The site on this Nitratifractor beta-lactamase mixes exposed hydrophobic side chains with acidic and basic ones, mostly on helices. A binder must cover the greasy surface while leaving neighbouring charges either solvated or suitably paired.

Target sequence: MKKTMLVSAMALLLTACAPSPEAPDGHREHTPTGQRAHSAKQYEDLGVRYITGDGVPIDGYKAVSYLERACSMGRASACNGAAFIFADAEGGVKQDYRKALDYWSRACRLGDRTGCANYDLAQDKLRELRASH

Starting design, a 79-residue minibinder: EMSVAEILRFILKEKFPDKEDLSNAKFYILFLKKKLERALKNSKDGSKKVREALEEAIEAAEEILEEIAEEEEEAEEEE

Here is the predicted structure of the unmutated complex.
């Protein structure tokens, strides 16, 4: 009972901002270079590798670098991933809520309802923090 | 009655009902696991029951991440 309540409470706290996806279509220019052979999904997978330490030392800045590429190629889920890294200071990244908001905004404009919900919640939290000084 | 893994799977189905949203579900569980690991590290003075609950939740998250990875692999093969 107590363990189930603890886990449920923690899960609810972390997941309050993930509604069902529905959003307008967004168009985003690819930013490929002549050296790129990876898809946006492959860049996202590289980002996950560095945040989990799968065969490499954990490196949140490298993870963000790969997620940014996928995000710029139009993969909204990668934008959400980068936002979480900055919001939670994962993988040695210095916490930067302004960058997190930017990434969630980009996910939202790409049509990802998860990004829209996270952006709104984070904005409300920052407004509350500013009001309390 | 419900295991931690069953609870997490239920929450995932409620929050990510579309199969196309596997990447968002993966990030959700991944960062939840990261937060649980941090909580476990910071709970050195916590009760044994709390530490065991955190460990169980981390194991459940790992199981679910494996399931998501398998589902991603199946989706790629269908293309």
């Amino acid at each position: 009972m107590k363990k189930t309540m603890l886990v449920s409470a923690m899960a609810l706290l972390l997941t309050a901002c993930a509604p069902s996806p529905e959003a307008p279509d967004g168009h985003r220019e690819h930013t490929p270079t002549g050296q790129r052979a990876h898809s946006a999904k492959q860049y996202e997978d590289l980002g996950v590798r560095y945040i989990t330490g799968d065969g490499v030392p954990i490196d949140g800045y490298k993870a963000v670098s790969y997620l940014e590429r996928a995000c710029s190629m139009g993969r909204a889920s990668a934008c959400n991933g980068a936002a979480f890294i900055f919001a939670d200071a994962e993988g040695g990244v210095k916490q930067d809520y302004r960058k997190a908001l930017d990434y969630w905004s980009r996910a939202c404009r790409l049509g990802d309802r998860t990004g829209c919900a996270n952006y709104d919640l984070a904005q409300d939290k920052l407004r509350e923090l500013r009001a309390s000084h | 009655e419900m295991s931690v893994a069953e609870i997490l799977r239920f929450i995932l189905k409620e929050k990510f009902p579309d199969k196309e949203d596997l990447s968002n579900a993966k990030f959700y569980i991944l960062f939840l696991k990261k937060k649980l690991e941090r909580a476990l590290k910071n709970s050195k003075d916590g009760s044994k029951k709390v530490r065991e609950a955190l460990e169980e939740a981390i194991e459940a998250a790992e199981e679910i991440l494996e399931e998501i990875a398998e589902e991603e692999e199946e989706a790629e093969e269908e293309e």

The structures and binding effects described here may be plausible, but all are computed predictions rather than measurements. The binder lies on the site mainly through its second helix, with Phe27, Leu30 and Phe31 against nonpolar surface and Lys26, Lys35 and Arg38 paired with target acids. Each candidate carries binder mutations and is compared with the parent sequence, the best design up to that point.

## Candidate 1

Val4Leu, Phe16Ser and Glu72Lys affect all ends of the interface: Val4 packs on target Val7, Phe16 grazes target Thr114, and Glu72 forms a salt bridge with target Lys41. The candidate ranks far lower, with no reliable binding arrangement. Placing lysine beside that target lysine may cause repulsion, although the mutations are not separated.

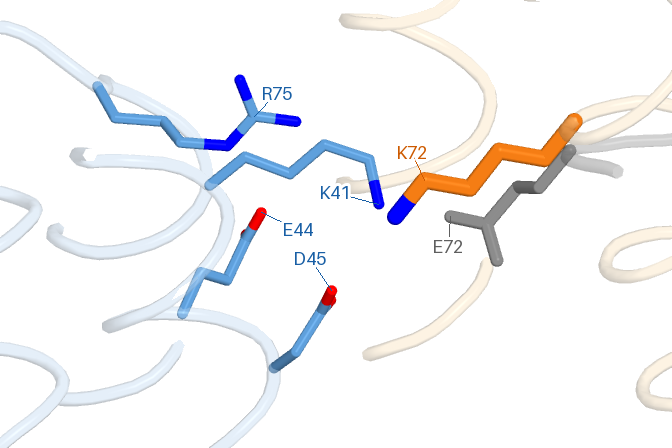
Glu72Lys near target Lys41, Glu44, Asp45 and Arg75, with the old side chain gray, the new one orange and target residues blue. These views use one predicted model apiece and draw its polar contacts as dashes; some don't hold up in repeat predictions, and the text doesn't count them.

## Candidate 2

Ser23Gly, Lys26Arg and Lys35Arg all lie in helix 2. Ser23 hydrogen-bonds to target Glu44 and Arg75, Lys26 pairs with target Asp45 near Lys41, and Lys35 contacts target Leu14 and Asp88. The combination is predicted to be beneficial and becomes the parent sequence. Gly23 gives up the hydrogen bonds, but Arg26 pairs with both Glu44 and Asp45 and rests on target Val48, while Arg35 keeps the Asp88 bridge. Arginine's broad guanidinium group plausibly suits the adjacent acids.

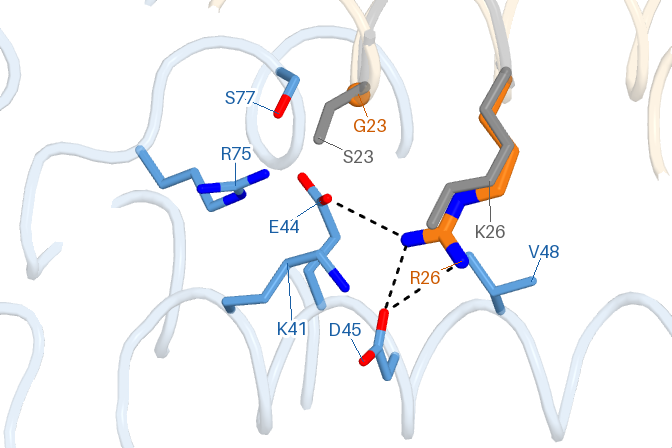
Lys26Arg and Ser23Gly with target Lys41, Glu44, Asp45, Val48, Arg75 and Ser77.

## Candidate 3

Phe27Tyr adds a hydroxyl to a ring lying against target Glu44, Val48, Leu67, Ser77 and Gly81, and Tyr28Val shortens a side chain on target Cys17. A much weaker binder is expected. Tyr27 hydrogen-bonds to Glu44 but leaves Leu67, Val28 meets target Leu14 and Phe84, and the binder shifts. The hydroxyl may be hard to accommodate here.

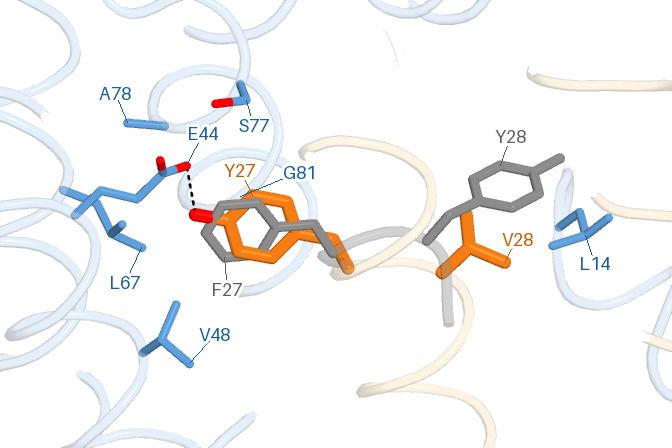
Phe27Tyr and Tyr28Val with target Leu14, Glu44, Val48, Leu67, Ser77 and Gly81.

## Candidate 4

Met2Glu changes a residue with no persistent contact, and Ala53Met enlarges a helix 3 residue touching target Lys3 and Leu6. The pair is predicted to be neutral and is not retained. Met53 additionally reaches target Met1, suggesting that extra packing at this edge offers little.

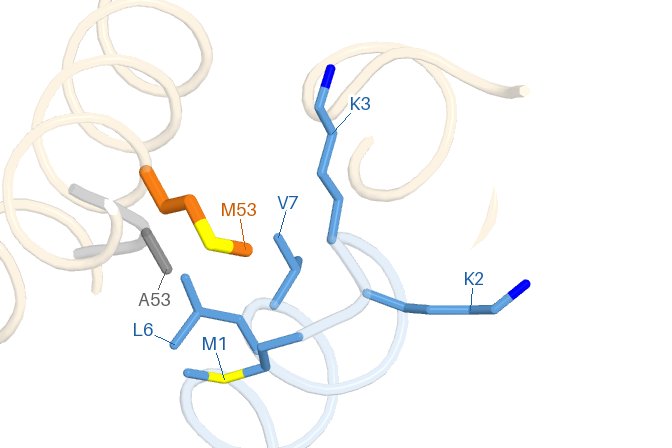
Ala53Met with target Met1, Lys2, Lys3, Leu6 and Val7.

## Candidate 5

Asn24Asp, Tyr28His and Phe31His alter successive turns of helix 2. Asn24 hydrogen-bonds to target Asn80 and Asp112, Tyr28 touches target Cys17, and Phe31 packs on target Phe84, Ile85 and Glu90. The set is predicted to be strongly deleterious, and no dependable complex emerges. Aspartate could repel Asp112, and histidine is a polar substitute for a packed phenyl ring.

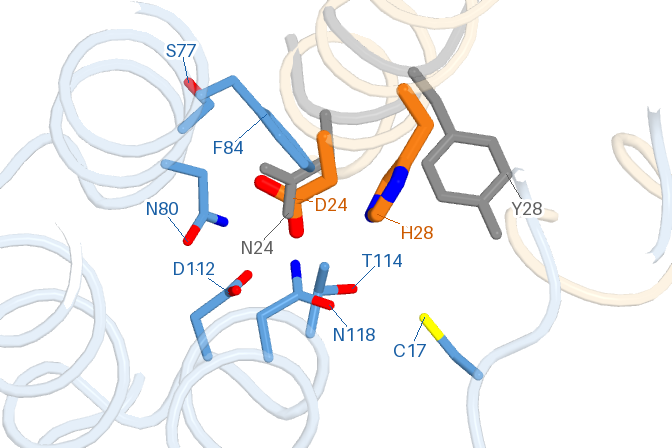
Asn24Asp and Tyr28His, laid onto the parent's pose, near target Cys17, Asn80, Phe84 and Asp112.

## Candidate 6

Lys15Glu, Phe31Tyr and Leu54Ile replace, respectively, a contact with target Cys17, the ring on target Phe84 and Ile85, and a residue without lasting contacts. The rank is essentially unchanged, so the parent sequence stands. Tyr31 preserves the packing and hydrogen-bonds to the backbone of target Gly81, while Glu15 only brushes target Arg113. Keeping the six-membered ring may explain the tolerance.

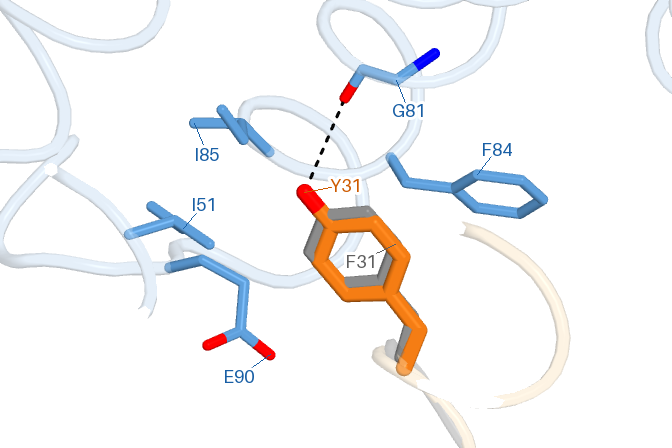
Phe31Tyr with target Ile51, Gly81, Phe84, Ile85 and Glu90.

## Candidate 7

Ile11Thr lies away from the interface, Arg26Trp replaces the partner of target Glu44 and Asp45, and Tyr28Phe alters the ring on target Cys17. This candidate is expected to bind much more weakly. Trp26 packs on target Val48 and Thr52, and Phe28 on target Leu14. The new packing probably cannot compensate for the lost salt bridges.

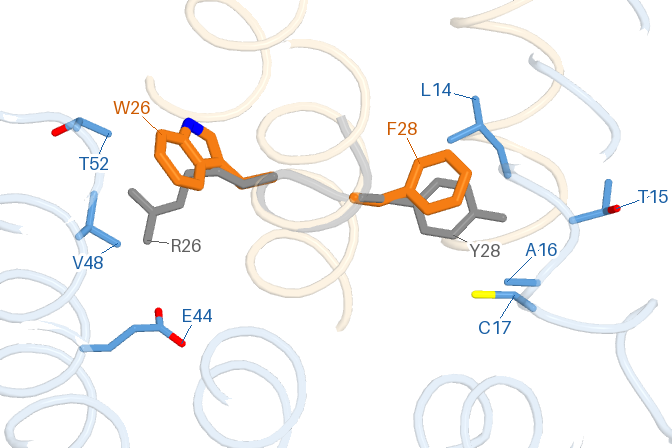
Arg26Trp and Tyr28Phe with target Leu14, Cys17, Glu44, Val48 and Thr52.

## Candidate 8

Glu1Asp, Phe16Leu and Ala53Glu are peripheral: Glu1 has no steady partner, Phe16 skims target Thr114, and Ala53 touches target Lys3 and Leu6. Together they rank far lower. The binder moves, Glu53 only grazes target Lys2, and binder Leu32 leaves target Leu14. These modest contact changes do not readily explain so large a drop.

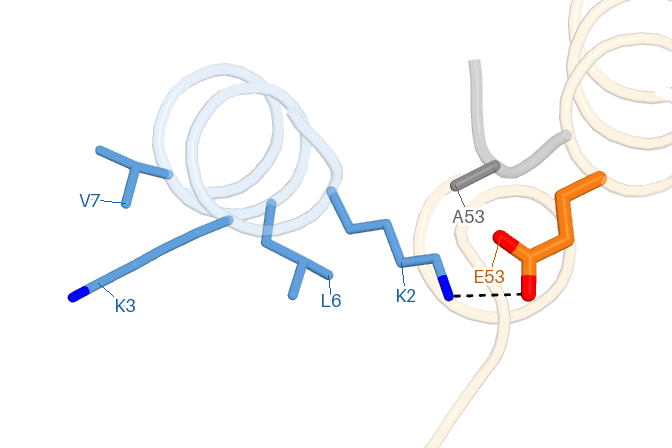
Ala53Glu with target Lys2, Lys3, Leu6 and Val7.

## Candidate 9

Tyr28Leu removes the ring on target Cys17, and Leu30Tyr introduces one against target Thr52. The predicted effect is strongly deleterious. Leu28 meets target Leu13 and Phe84, and Tyr30 hydrogen-bonds to the backbone of target Ile51. However, the binder shifts and its Lys34 loses its own hold on Ile51, possibly displaced by the larger neighbour.

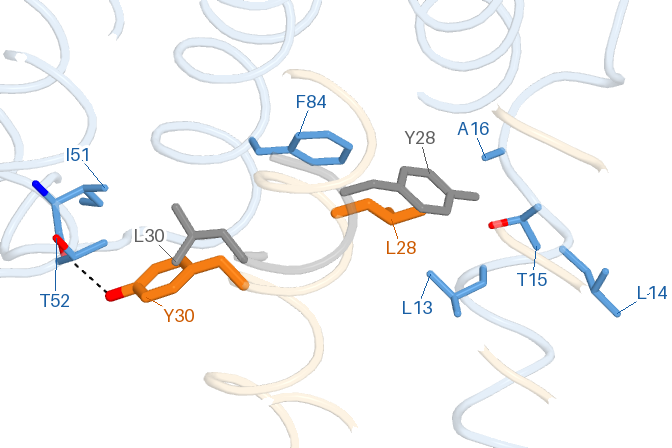
Tyr28Leu and Leu30Tyr with target Leu13, Leu14, Ile51, Thr52 and Phe84.

## Candidate 10

Met2Asp accompanies Leu30Phe and Leu32Asn. Met2 has no stable contact, whereas Leu30 packs on target Thr52 and Leu32 on target Leu14. The result is expected to be a far weaker binder. Phe30 reaches target Ile51, and again the binder shifts and Lys34 detaches from Ile51. The recurrence suggests crowding by a ring at position 30, though polar Asn32 against Leu14 may contribute.

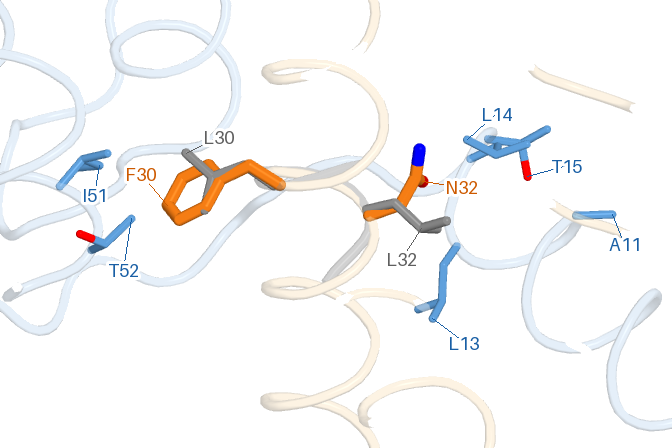
Leu32Asn and Leu30Phe with target Leu13, Leu14, Ile51 and Thr52.

## Candidate 11

Met2Arg changes the same noncontacting residue, and Phe27Pro replaces the ring seated among target Val48, Leu67, Ser77 and Gly81. The candidate falls far below the parent sequence in rank, and its placement on the target is unreliable. Proline lacks the amide hydrogen needed within a helix and probably distorts the main binding surface.

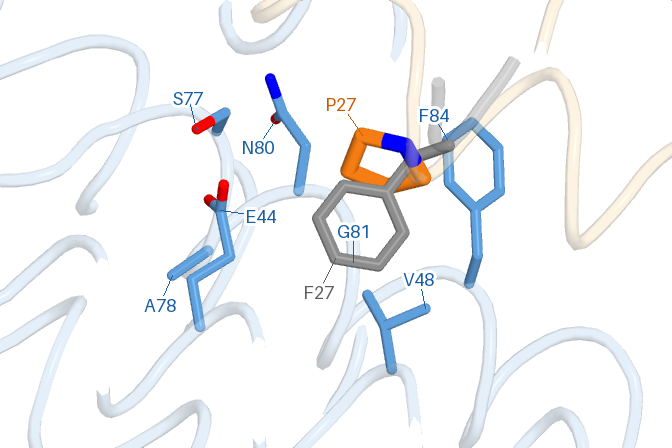
Phe27Pro, laid onto the parent's pose, near target Val48, Ser77, Gly81 and Phe84.

## Candidate 12

Ile7Thr changes a helix 1 residue lacking target contacts, and Phe27Ile substitutes a branched aliphatic group for the ring on target Glu44, Val48, Leu67, Ser77 and Gly81. A stronger binder is expected, and both mutations enter the parent sequence. Ile27 packs on target Ser77, Asn80, Gly81 and Phe84, while binder Leu30 gains target Val48 and binder Phe31 gains target Ile51. The compact side chain may let the helix settle more closely, although an indirect effect of Thr7 is not excluded.

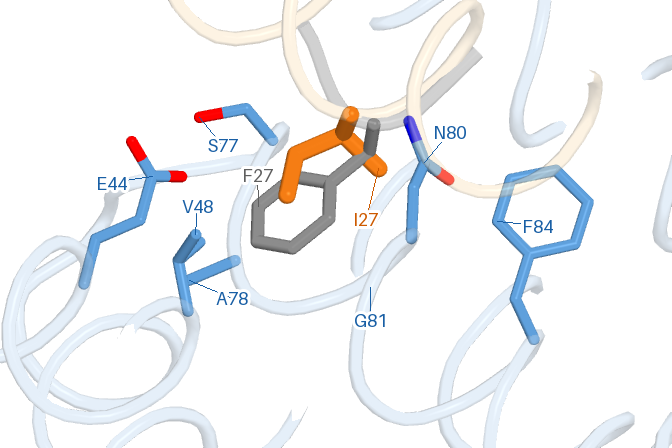
Phe27Ile with target Glu44, Val48, Ser77, Asn80, Gly81 and Phe84.

## Candidate 13

Val4Glu alters a residue that now has no regular contact, and Arg26Val removes the partner of target Glu44 and Asp45. The pair is predicted to be highly deleterious. Glu4 touches target Thr4 and Val7, but Val26 engages nothing and binder Leu30 loses target Val48. As with tryptophan, the missing salt bridges are the likely cost.

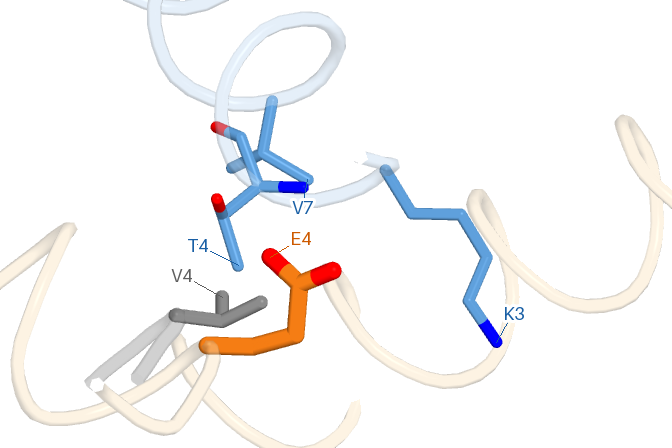
Val4Glu with target Lys3, Thr4 and Val7.

## Candidate 14

Arg35Tyr is combined with Ala39Val, at a position without steady contacts. In this parent sequence, Arg35 pairs with target Asp88, hydrogen-bonds to the backbone of target Leu13 and Leu14, and packs on target Leu14, Cys17 and Phe84. The candidate ranks lower. The binder repositions and Tyr35 merely grazes target Ser8. New contacts from binder Tyr28 to target Asn80, Phe84 and Asn118 apparently do not replace the arginine's network.

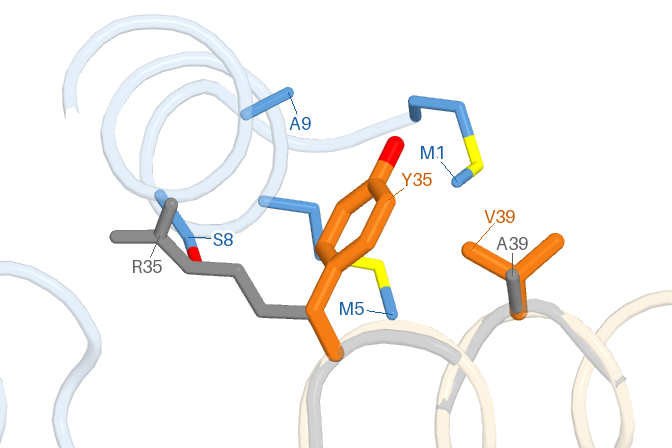
Arg35Tyr and Ala39Val, with the old binder laid onto the new pose, near target Met1, Met5, Ser8 and Ala9.

## Candidate 15

Arg26Lys, Phe31Tyr and Glu72Met affect the bridges to target Glu44 and Asp45, the ring on target Ile51, Gly81, Phe84, Ile85 and Glu90, and a contact with target Lys41. Much weaker binding is predicted, with no trustworthy docking arrangement. Both Lys26 and Tyr31 were compatible with earlier complexes, so the cause may be the lost acid at position 72 or a poorer fit alongside Ile27.

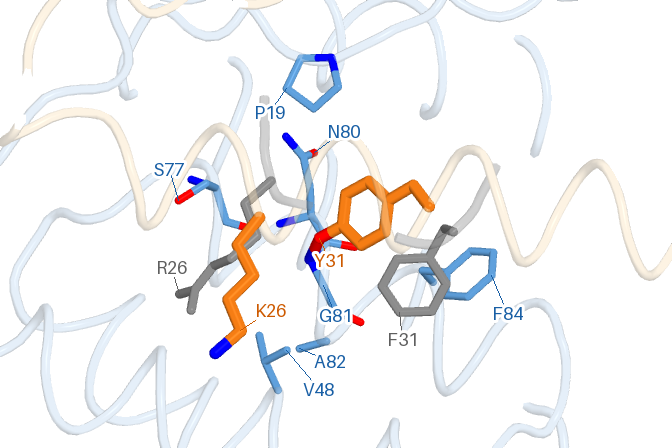
Phe31Tyr and Arg26Lys with target Val48, Ser77, Asn80, Gly81 and Phe84.

## Candidate 16

Phe10Leu changes a residue off the interface, and Arg38Lys alters the partner of target Glu90. The predicted effect is neutral, and neither is kept. Lys38 maintains the salt bridge and hydrogen-bonds to the backbone of target Asp88, suggesting that either positive side chain serves here.

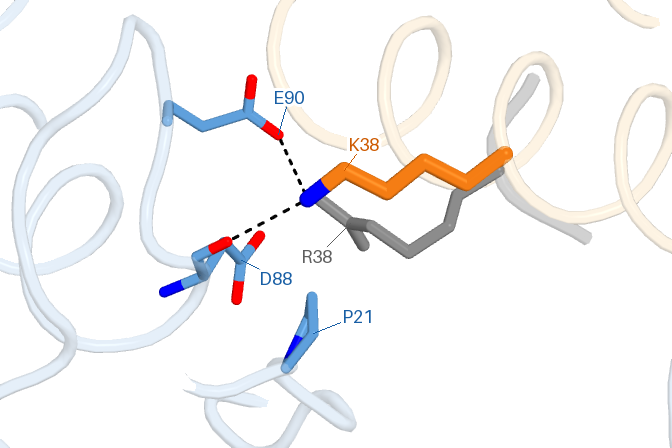
Arg38Lys with target Pro21, Asp88 and Glu90.

## Interface requirements

The best design is candidate 12, which carries Ile7Thr, Ser23Gly, Lys26Arg, Phe27Ile and Lys35Arg. It ranks far higher than the starting design and has a confidently predicted interface.

Final sequence: EMSVAETLRFILKEKFPDKEDLGNARIYILFLKKRLERALKNSKDGSKKVREALEEAIEAAEEILEEIAEEEEEAEEEE

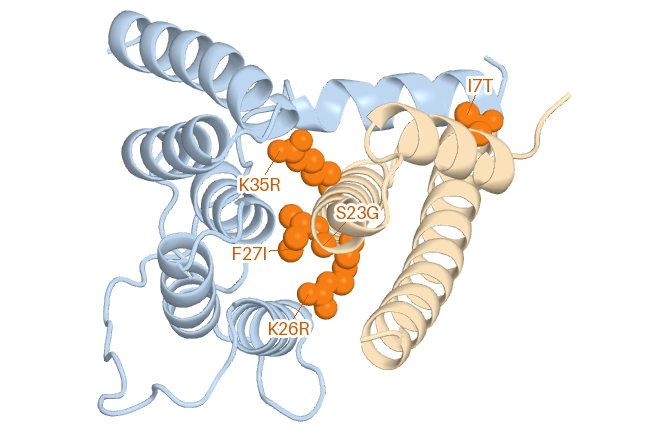
The final complex, with the target pale blue, the binder pale orange and side chains that differ from the start shown as orange spheres.

The predictions favor a helix with a closely fitted nonpolar centre: isoleucine at binder position 27 against target Gly81 and Phe84, leucine at 30 on target Val48 and Thr52, and phenylalanine at 31 on target Ile51, Phe84 and Ile85. Binder Tyr28 and Leu32 cover target Leu14.

Around this centre, they favor positive side chains facing the target's acids: arginine at 26 for Glu44 and Asp45, arginine at 35 for Asp88, and arginine or lysine at 38 for Glu90. Binder Asn24 supplies hydrogen bonds to target Asn80 and Asp112, Lys34 holds the target Ile51 backbone, and Glu72 sits beside target Lys41.

Because every candidate combines mutations, the cautions are inferences. The predictions disfavor uncharged residues at binder positions 26 and 35, proline or tyrosine at 27, aromatic rings at 30, an acid at 24, and replacement of Tyr28 or Glu72.